# Side-chain replacements in a nanobody against a Corallococcus protein

The target is a carboxypeptidase regulatory-like domain-containing protein from Corallococcus.

Target sequence: MTRPVRERVRTRLSVAIQVVGAVSGRVLTSRVGFLFPDPEQHWEPRLTSDGYHVFVGIPVGNHVVRITAPAHQPLDTAFTVPESPDDSNAVLTFALQPLPLPAIR

Starting nanobody (both chains numbered sequentially): QVQLVESGGGLVQAGGSLRLSCAASGLNIRVQTLGWFRQAPGKEREFVAAINNNGKTLYADSVKGRFTISRDNSKNTQYLQMNSLKPEDTAVYYCAASAGNITPSERWYNYWGQGTQVTVSS

Co-folded model of the target and the binder:
Amino acid sequence: MTRPVRERVRTRLSVAIQVVGAVSGRVLTSRVGFLFPDPEQHWEPRLTSDGYHVFVGIPVGNHVVRITAPAHQPLDTAFTVPESPDDSNAVLTFALQPLPLPAIR
Amino acid sequence: QVQLVESGGGLVQAGGSLRLSCAASGLNIRVQTLGWFRQAPGKEREFVAAINNNGKTLYADSVKGRFTISRDNSKNTQYLQMNSLKPEDTAVYYCAASAGNITPSERWYNYWGQGTQVTVSS
Repeated sequence: MTRPVRERVRTRLSVAIQVVGAVSGRVLTSRVGFLFPDPEQHWEPRLTSDGYHVFVGIPVGNHVVRITAPAHQPLDTAFTVPESPDDSNAVLTFALQPLPLPAIR
Repeated sequence: QVQLVESGGGLVQAGGSLRLSCAASGLNIRVQTLGWFRQAPGKEREFVAAINNNGKTLYADSVKGRFTISRDNSKNTQYLQMNSLKPEDTAVYYCAASAGNITPSERWYNYWGQGTQVTVSS
């Protein structure tokens, strides 16, 4: 029996990701990008009002990702979607370094 | 520019204690996962301890119950309290910071100190 796409909306949280500035500590929500290596991987998050990018439907296991945000250096990193999620393994924070200040004029 | 600077290493007799410090600049440790690794002569660098931004800790089995990782966000500094030291704890200790998750895998730590020598005599 083939599972309909709509039934996947009710699957458990894969991960919830908060992206912050590594120096400022501020939560980054504007134009945060998540780039996965396989272009057919179309996992798009829902951004919550408290600044979490919530993913559902990412398979259990290890994943690599490039995280981007304006005025910040890209971060190449990894995360694990656990079989048995808890606060320590499915609610994640990633910190991006700001772009260097412009050279003295 | 991120800089991690270890201090507190030295020579100590077996059974003794040391506290290592790692002061950070160029990043706010409040939002980082922080770790300690060590490398003995002729061996691969190995995980010692880590603490995430929520206070969760992870320890290598060889140091559990003897070592304690902690952080002081107001001083932008992490610490490794090492008690009941043994000659096999002799190594260069490196502090590290990860932009991401708590993990024993060194490949995911983005920033590293230069290391501090700990020598435990018998």

All structures and binding effects below were computed, and none should be taken as an experimental result.

## 1. L27P/K56R

Against the starting nanobody, the first template, L27P/K56R was predicted to destabilize the complex greatly. L27 in CDR1 had grazed target A22, V23 and Q97, and K56 in CDR2 had brushed target S88. The variant had no reliable placement. Proline may have distorted CDR1, but its effect was not separable from arginine's.

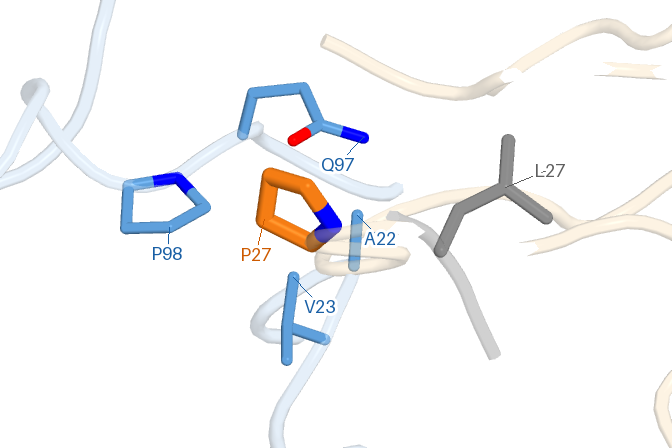
L27P overlaid on the template's pose near target A22, V23 and Q97, with old side chains gray, new ones orange and target residues blue. These views use one predicted model apiece and draw its polar contacts as dashes; a bond that most other predictions lack is treated as absent in the text.

## 2. G26R/L27I/V31A

Strong destabilization was predicted for G26R/L27I/V31A, all in CDR1. The backbone of G26 had hydrogen-bonded to target Q97, and V31 had rested against target V20 and A22. No dependable pose emerged. Losing glycine's flexibility or valine's hydrophobic surface could each have contributed.

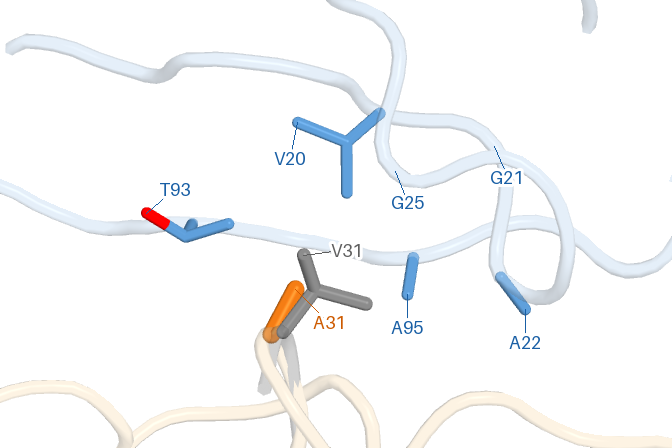
V31A overlaid on the template's pose near target V20, A22 and G25.

## 3. G55D/A99L

G55D/A99L was predicted to stabilize the complex greatly and became the template. In CDR3, A99 had touched target L75 and formed a backbone hydrogen bond with target A95. Leucine kept both and added packing against A95 and Q97. Elsewhere, binder V31 reached target G25, binder Q32 bonded to the A22 backbone, and binder N53 settled against T93.

Position 55 in CDR2 made no lasting contact before or after. Leucine's larger nonpolar surface therefore offered the more direct explanation, although it was not tested alone.

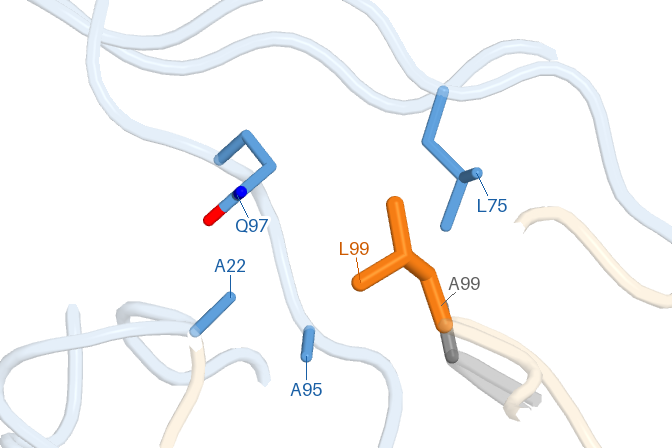
A99L with target L75, A95 and Q97.

## 4. G26Y/N53Q/L99I

The prediction for G26Y/N53Q/L99I was a large destabilization, with the pose left uncertain. All three positions had hydrogen-bonded to the target: G26 to Q97, N53 in CDR2 to T93, and L99 to A95. A longer amide or branching close to the backbone might have upset that geometry, as might the bulky tyrosine.

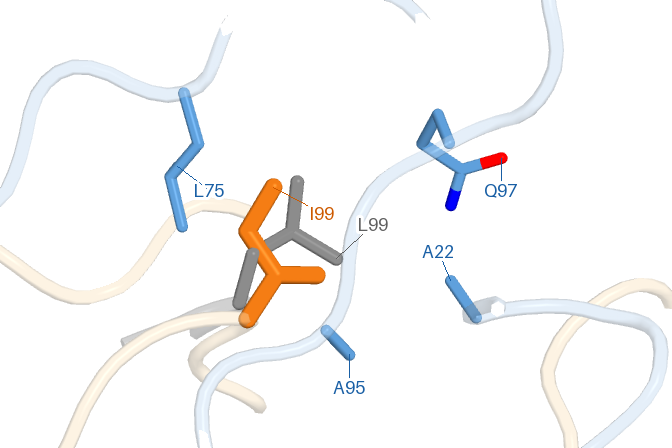
L99I with target L75, A95 and Q97.

## 5. V31P/L99Y

V31P/L99Y was predicted to destabilize the complex severely. V31 had lain against target V20, A22 and G25, and L99 against target L75, A95 and Q97. The variant could not be placed reliably. Proline constrains the backbone and tyrosine needs more room than leucine, so either could have disturbed these neighboring patches.

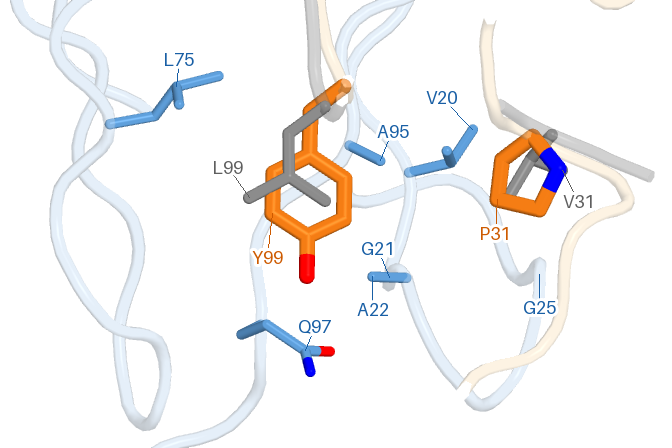
L99Y and V31P overlaid on the template's pose near target V20, A22, L75 and A95.

## 6. R30N/L99G/N101D

Predicted to stabilize the complex, R30N/L99G/N101D became the next template. In CDR1, position 30 lost its faint contact with target S24 and G25. G99 gave up leucine's packing but kept the backbone bond to target A95. In CDR3, D101 retained the contact N101 had made with target L92 but lost target F94.

Binder V31 gained A95 and binder Y111 regained Q97, while binder N28 exchanged packing against V23 for a bond to its backbone. The V31–G25 and Q32–A22 contacts disappeared. These mixed changes did not clearly explain the gain, but showed that a side chain at 99 was dispensable in this setting.

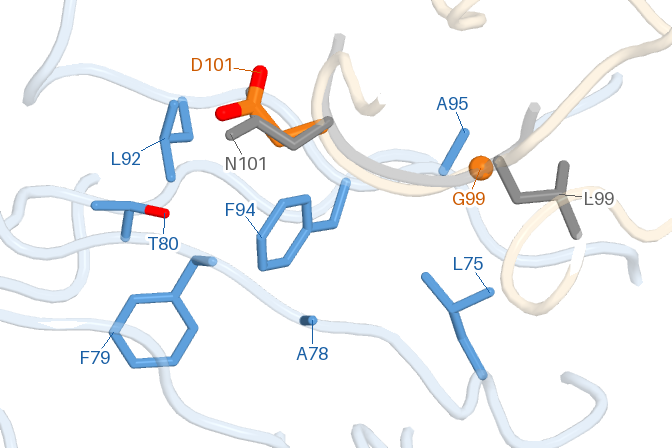
L99G and N101D with target L75, L92, F94 and A95.

## 7. L27Y/K56H/G99Y

A large loss of stability was predicted for L27Y/K56H/G99Y, which had no trustworthy pose. In the template, L27 had only skimmed the target, K56 had bonded to the backbone of target S88, and G99 to that of A95. Histidine lacks lysine's reach, and tyrosine at 99 again accompanied a poor result, but the cause remained unresolved.

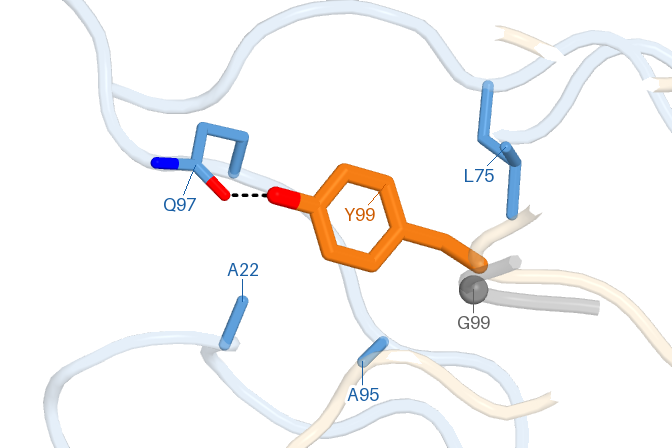
G99Y with target L75, A95 and Q97.

## 8. N30R/Y111F

N30R/Y111F was predicted to leave stability about unchanged, and the template was kept. Arginine restored the light touch on target S24 and G25, while binder N28 lost its bond to target V23. In CDR3, F111 lay against target Q97 as tyrosine had, suggesting that this contact did not need the hydroxyl.

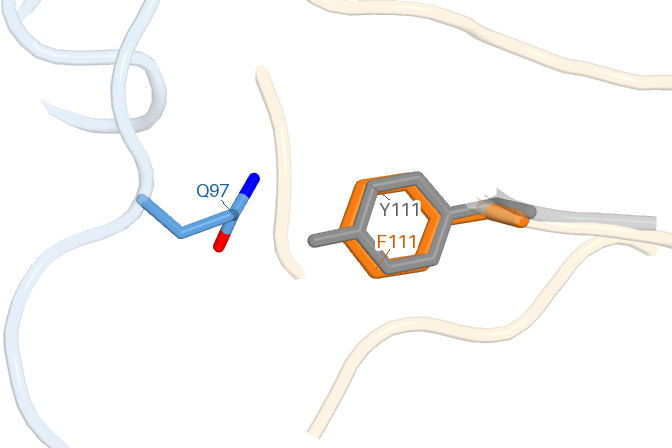
Y111F with target Q97.

## 9. N30R/D101Q

N30R/D101Q was predicted to stabilize the complex and was carried forward as the template. R30 again brushed target S24 and G25. Whereas D101 had touched only target L92, Q101 also lay against F94 and hydrogen-bonded to the T93 backbone. Binder Y111 lost its contact with target Q97.

Glutamine is longer than aspartate, uncharged and able to donate hydrogen bonds, which plausibly suited a strand offering both nonpolar side chains and exposed backbone. Since N30R had also appeared in the neutral variant 8, D101Q was the likelier source of the gain.

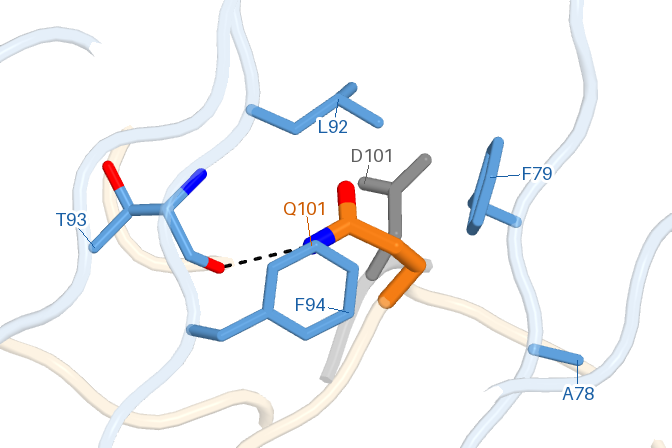
D101Q with target L92, T93 and F94.

## 10. G100D/Q101L

G100D/Q101L was predicted to destabilize the complex sharply, and no pose was well supported. G100 in CDR3 had sat lightly against target L75, T77 and F94, a largely nonpolar setting that may not suit a charge. Leucine at 101 could not have made glutamine's side-chain bond to target T93.

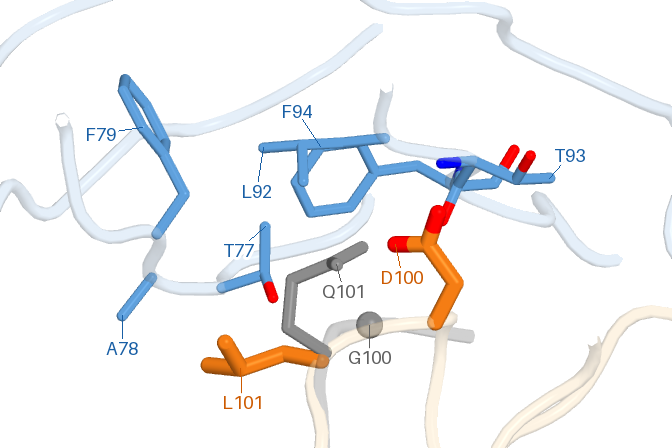
Q101L and G100D overlaid on the template's pose near target T77, L92, T93 and F94.

## 11. L27F/W108M

For L27F/W108M, the prediction was destabilization. F27 rested against target A22, which leucine had only grazed. In CDR3, W108 had covered target V64, D76, T77 and A78, whereas methionine reached only T77 and A78. Losing the broad indole surface probably outweighed any benefit from phenylalanine.

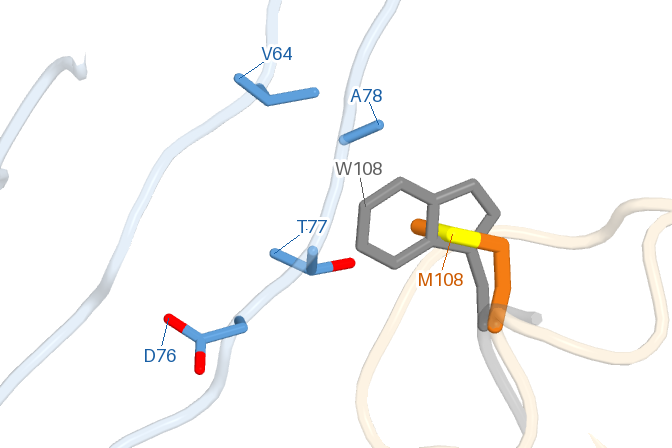
W108M with target V64, D76, T77 and A78.

## 12. N53A/G99M

Severe destabilization was predicted for N53A/G99M, leaving the binder's position uncertain. N53 had by then only brushed target T93, while G99 held the backbone bond to target A95. Methionine may have fitted poorly, but size alone was an inadequate explanation, because leucine had been accommodated there earlier.

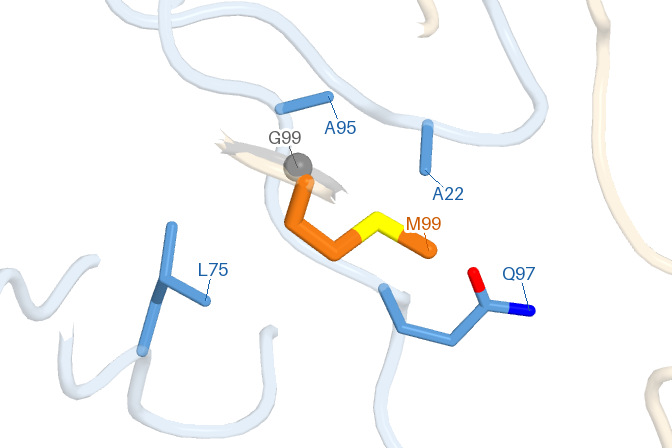
G99M with target L75, A95 and Q97.

## 13. G26I/G99D

G26I/G99D was predicted to destabilize the complex greatly and gave no credible pose. Both glycines had bonded through their backbones, G26 to target Q97 and G99 to target A95. Isoleucine could have restricted CDR1, and aspartate could have brought an unpaired charge beside target L75.

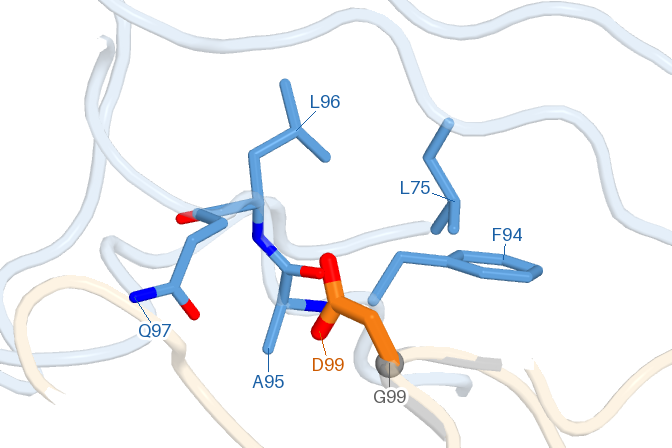
G99D overlaid on the template's pose near target L75, A95 and Q97.

## 14. G99I/G100V

With G99I/G100V, predicted stability fell steeply and the pose was unresolved. The adjacent glycines had bonded to target A95 and skirted target L75, T77 and F94. Both replacements branch at the beta carbon, which may have prevented CDR3 from lying so close to these strands.

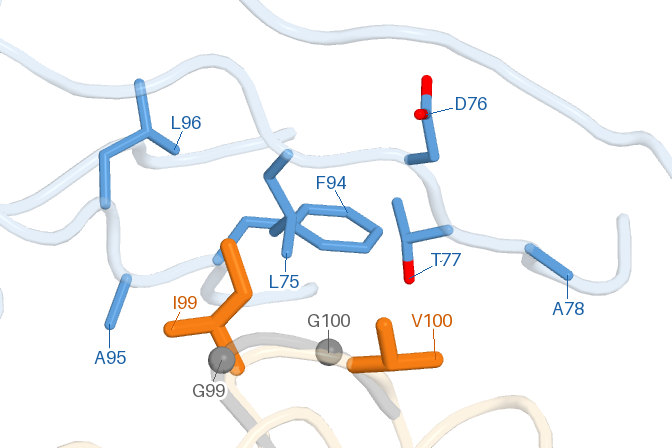
G99I and G100V overlaid on the template's pose near target L75, T77, F94 and A95.

## 15. L27I/G99S/Q101R

L27I/G99S/Q101R was predicted to be strongly destabilizing, with no reliable placement. L27 had been peripheral, G99 had bonded to target A95, and Q101 had engaged target L92, T93 and F94. Arginine's length and charge may have suited that strand poorly, though the other replacements could also have contributed.

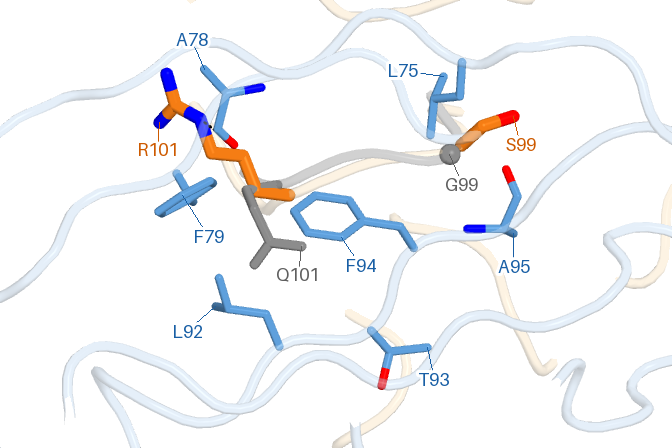
Q101R and G99S with target L92, T93, F94 and A95.

## 16. L27Q/Q101Y/W108Y

A large destabilization was predicted for L27Q/Q101Y/W108Y, whose pose was also uncertain. Besides changing the lightly engaged L27, it removed the amide that had bonded to target T93 and shrank the ring that had spanned target V64 and D76 to A78. Tyrosine may have been too rigid at 101 or too small at 108.

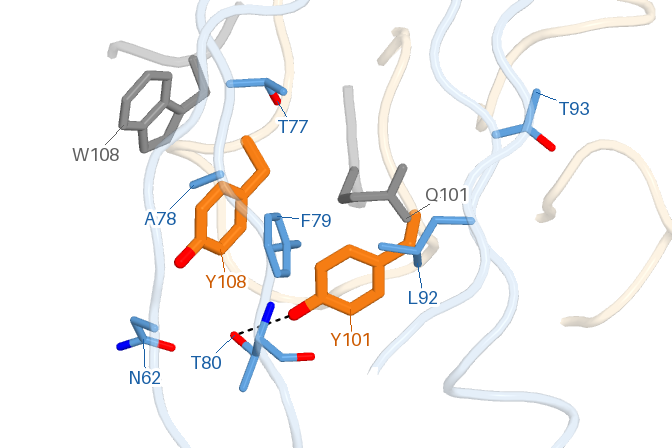
Q101Y and W108Y with target T77, A78, L92 and T93.

## What the predictions favor

Variant 9 was the best overall. It differed from the start by G55D/A99G/N101Q and was predicted to form a much more stable complex, with a confidently modelled interface.

Final nanobody: QVQLVESGGGLVQAGGSLRLSCAASGLNIRVQTLGWFRQAPGKEREFVAAINNNDKTLYADSVKGRFTISRDNSKNTQYLQMNSLKPEDTAVYYCAASGGQITPSERWYNYWGQGTQVTVSS

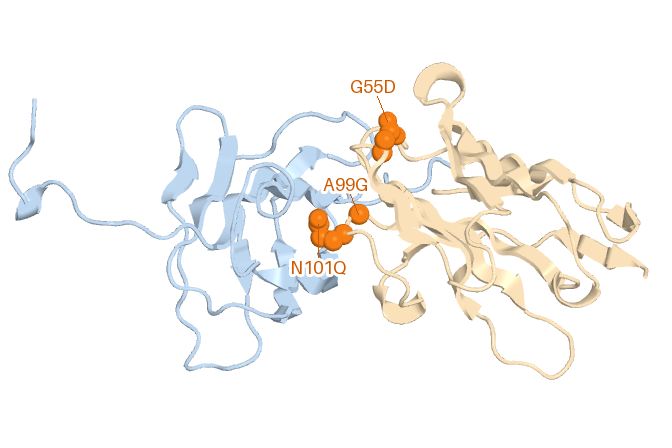
The final complex, with the target pale blue, the binder pale orange and side chains that differ from the start as orange spheres.

The predictions favored a binder anchored by backbone hydrogen bonds from G26 to target Q97, N28 to target A22, and G99 to target A95. Around these, they favored compact, hydrophobic valine at 31 against target V20, A22 and A95, a neutral glutamine amide at 101 along target L92 to F94, and broad tryptophan at 108 over target V64 and D76 to A78. Positions 30 and 111 appeared more tolerant.

Position 99 accepted alanine, leucine or glycine in different settings, while tyrosine, isoleucine, methionine, aspartate and serine appeared only in strongly destabilized variants. The predictions also discouraged replacing G26, L27 or G100, putting proline in CDR1, shrinking W108, and placing leucine, arginine or tyrosine at 101. Because every variant combined replacements, these cautions apply most firmly to the combinations tested.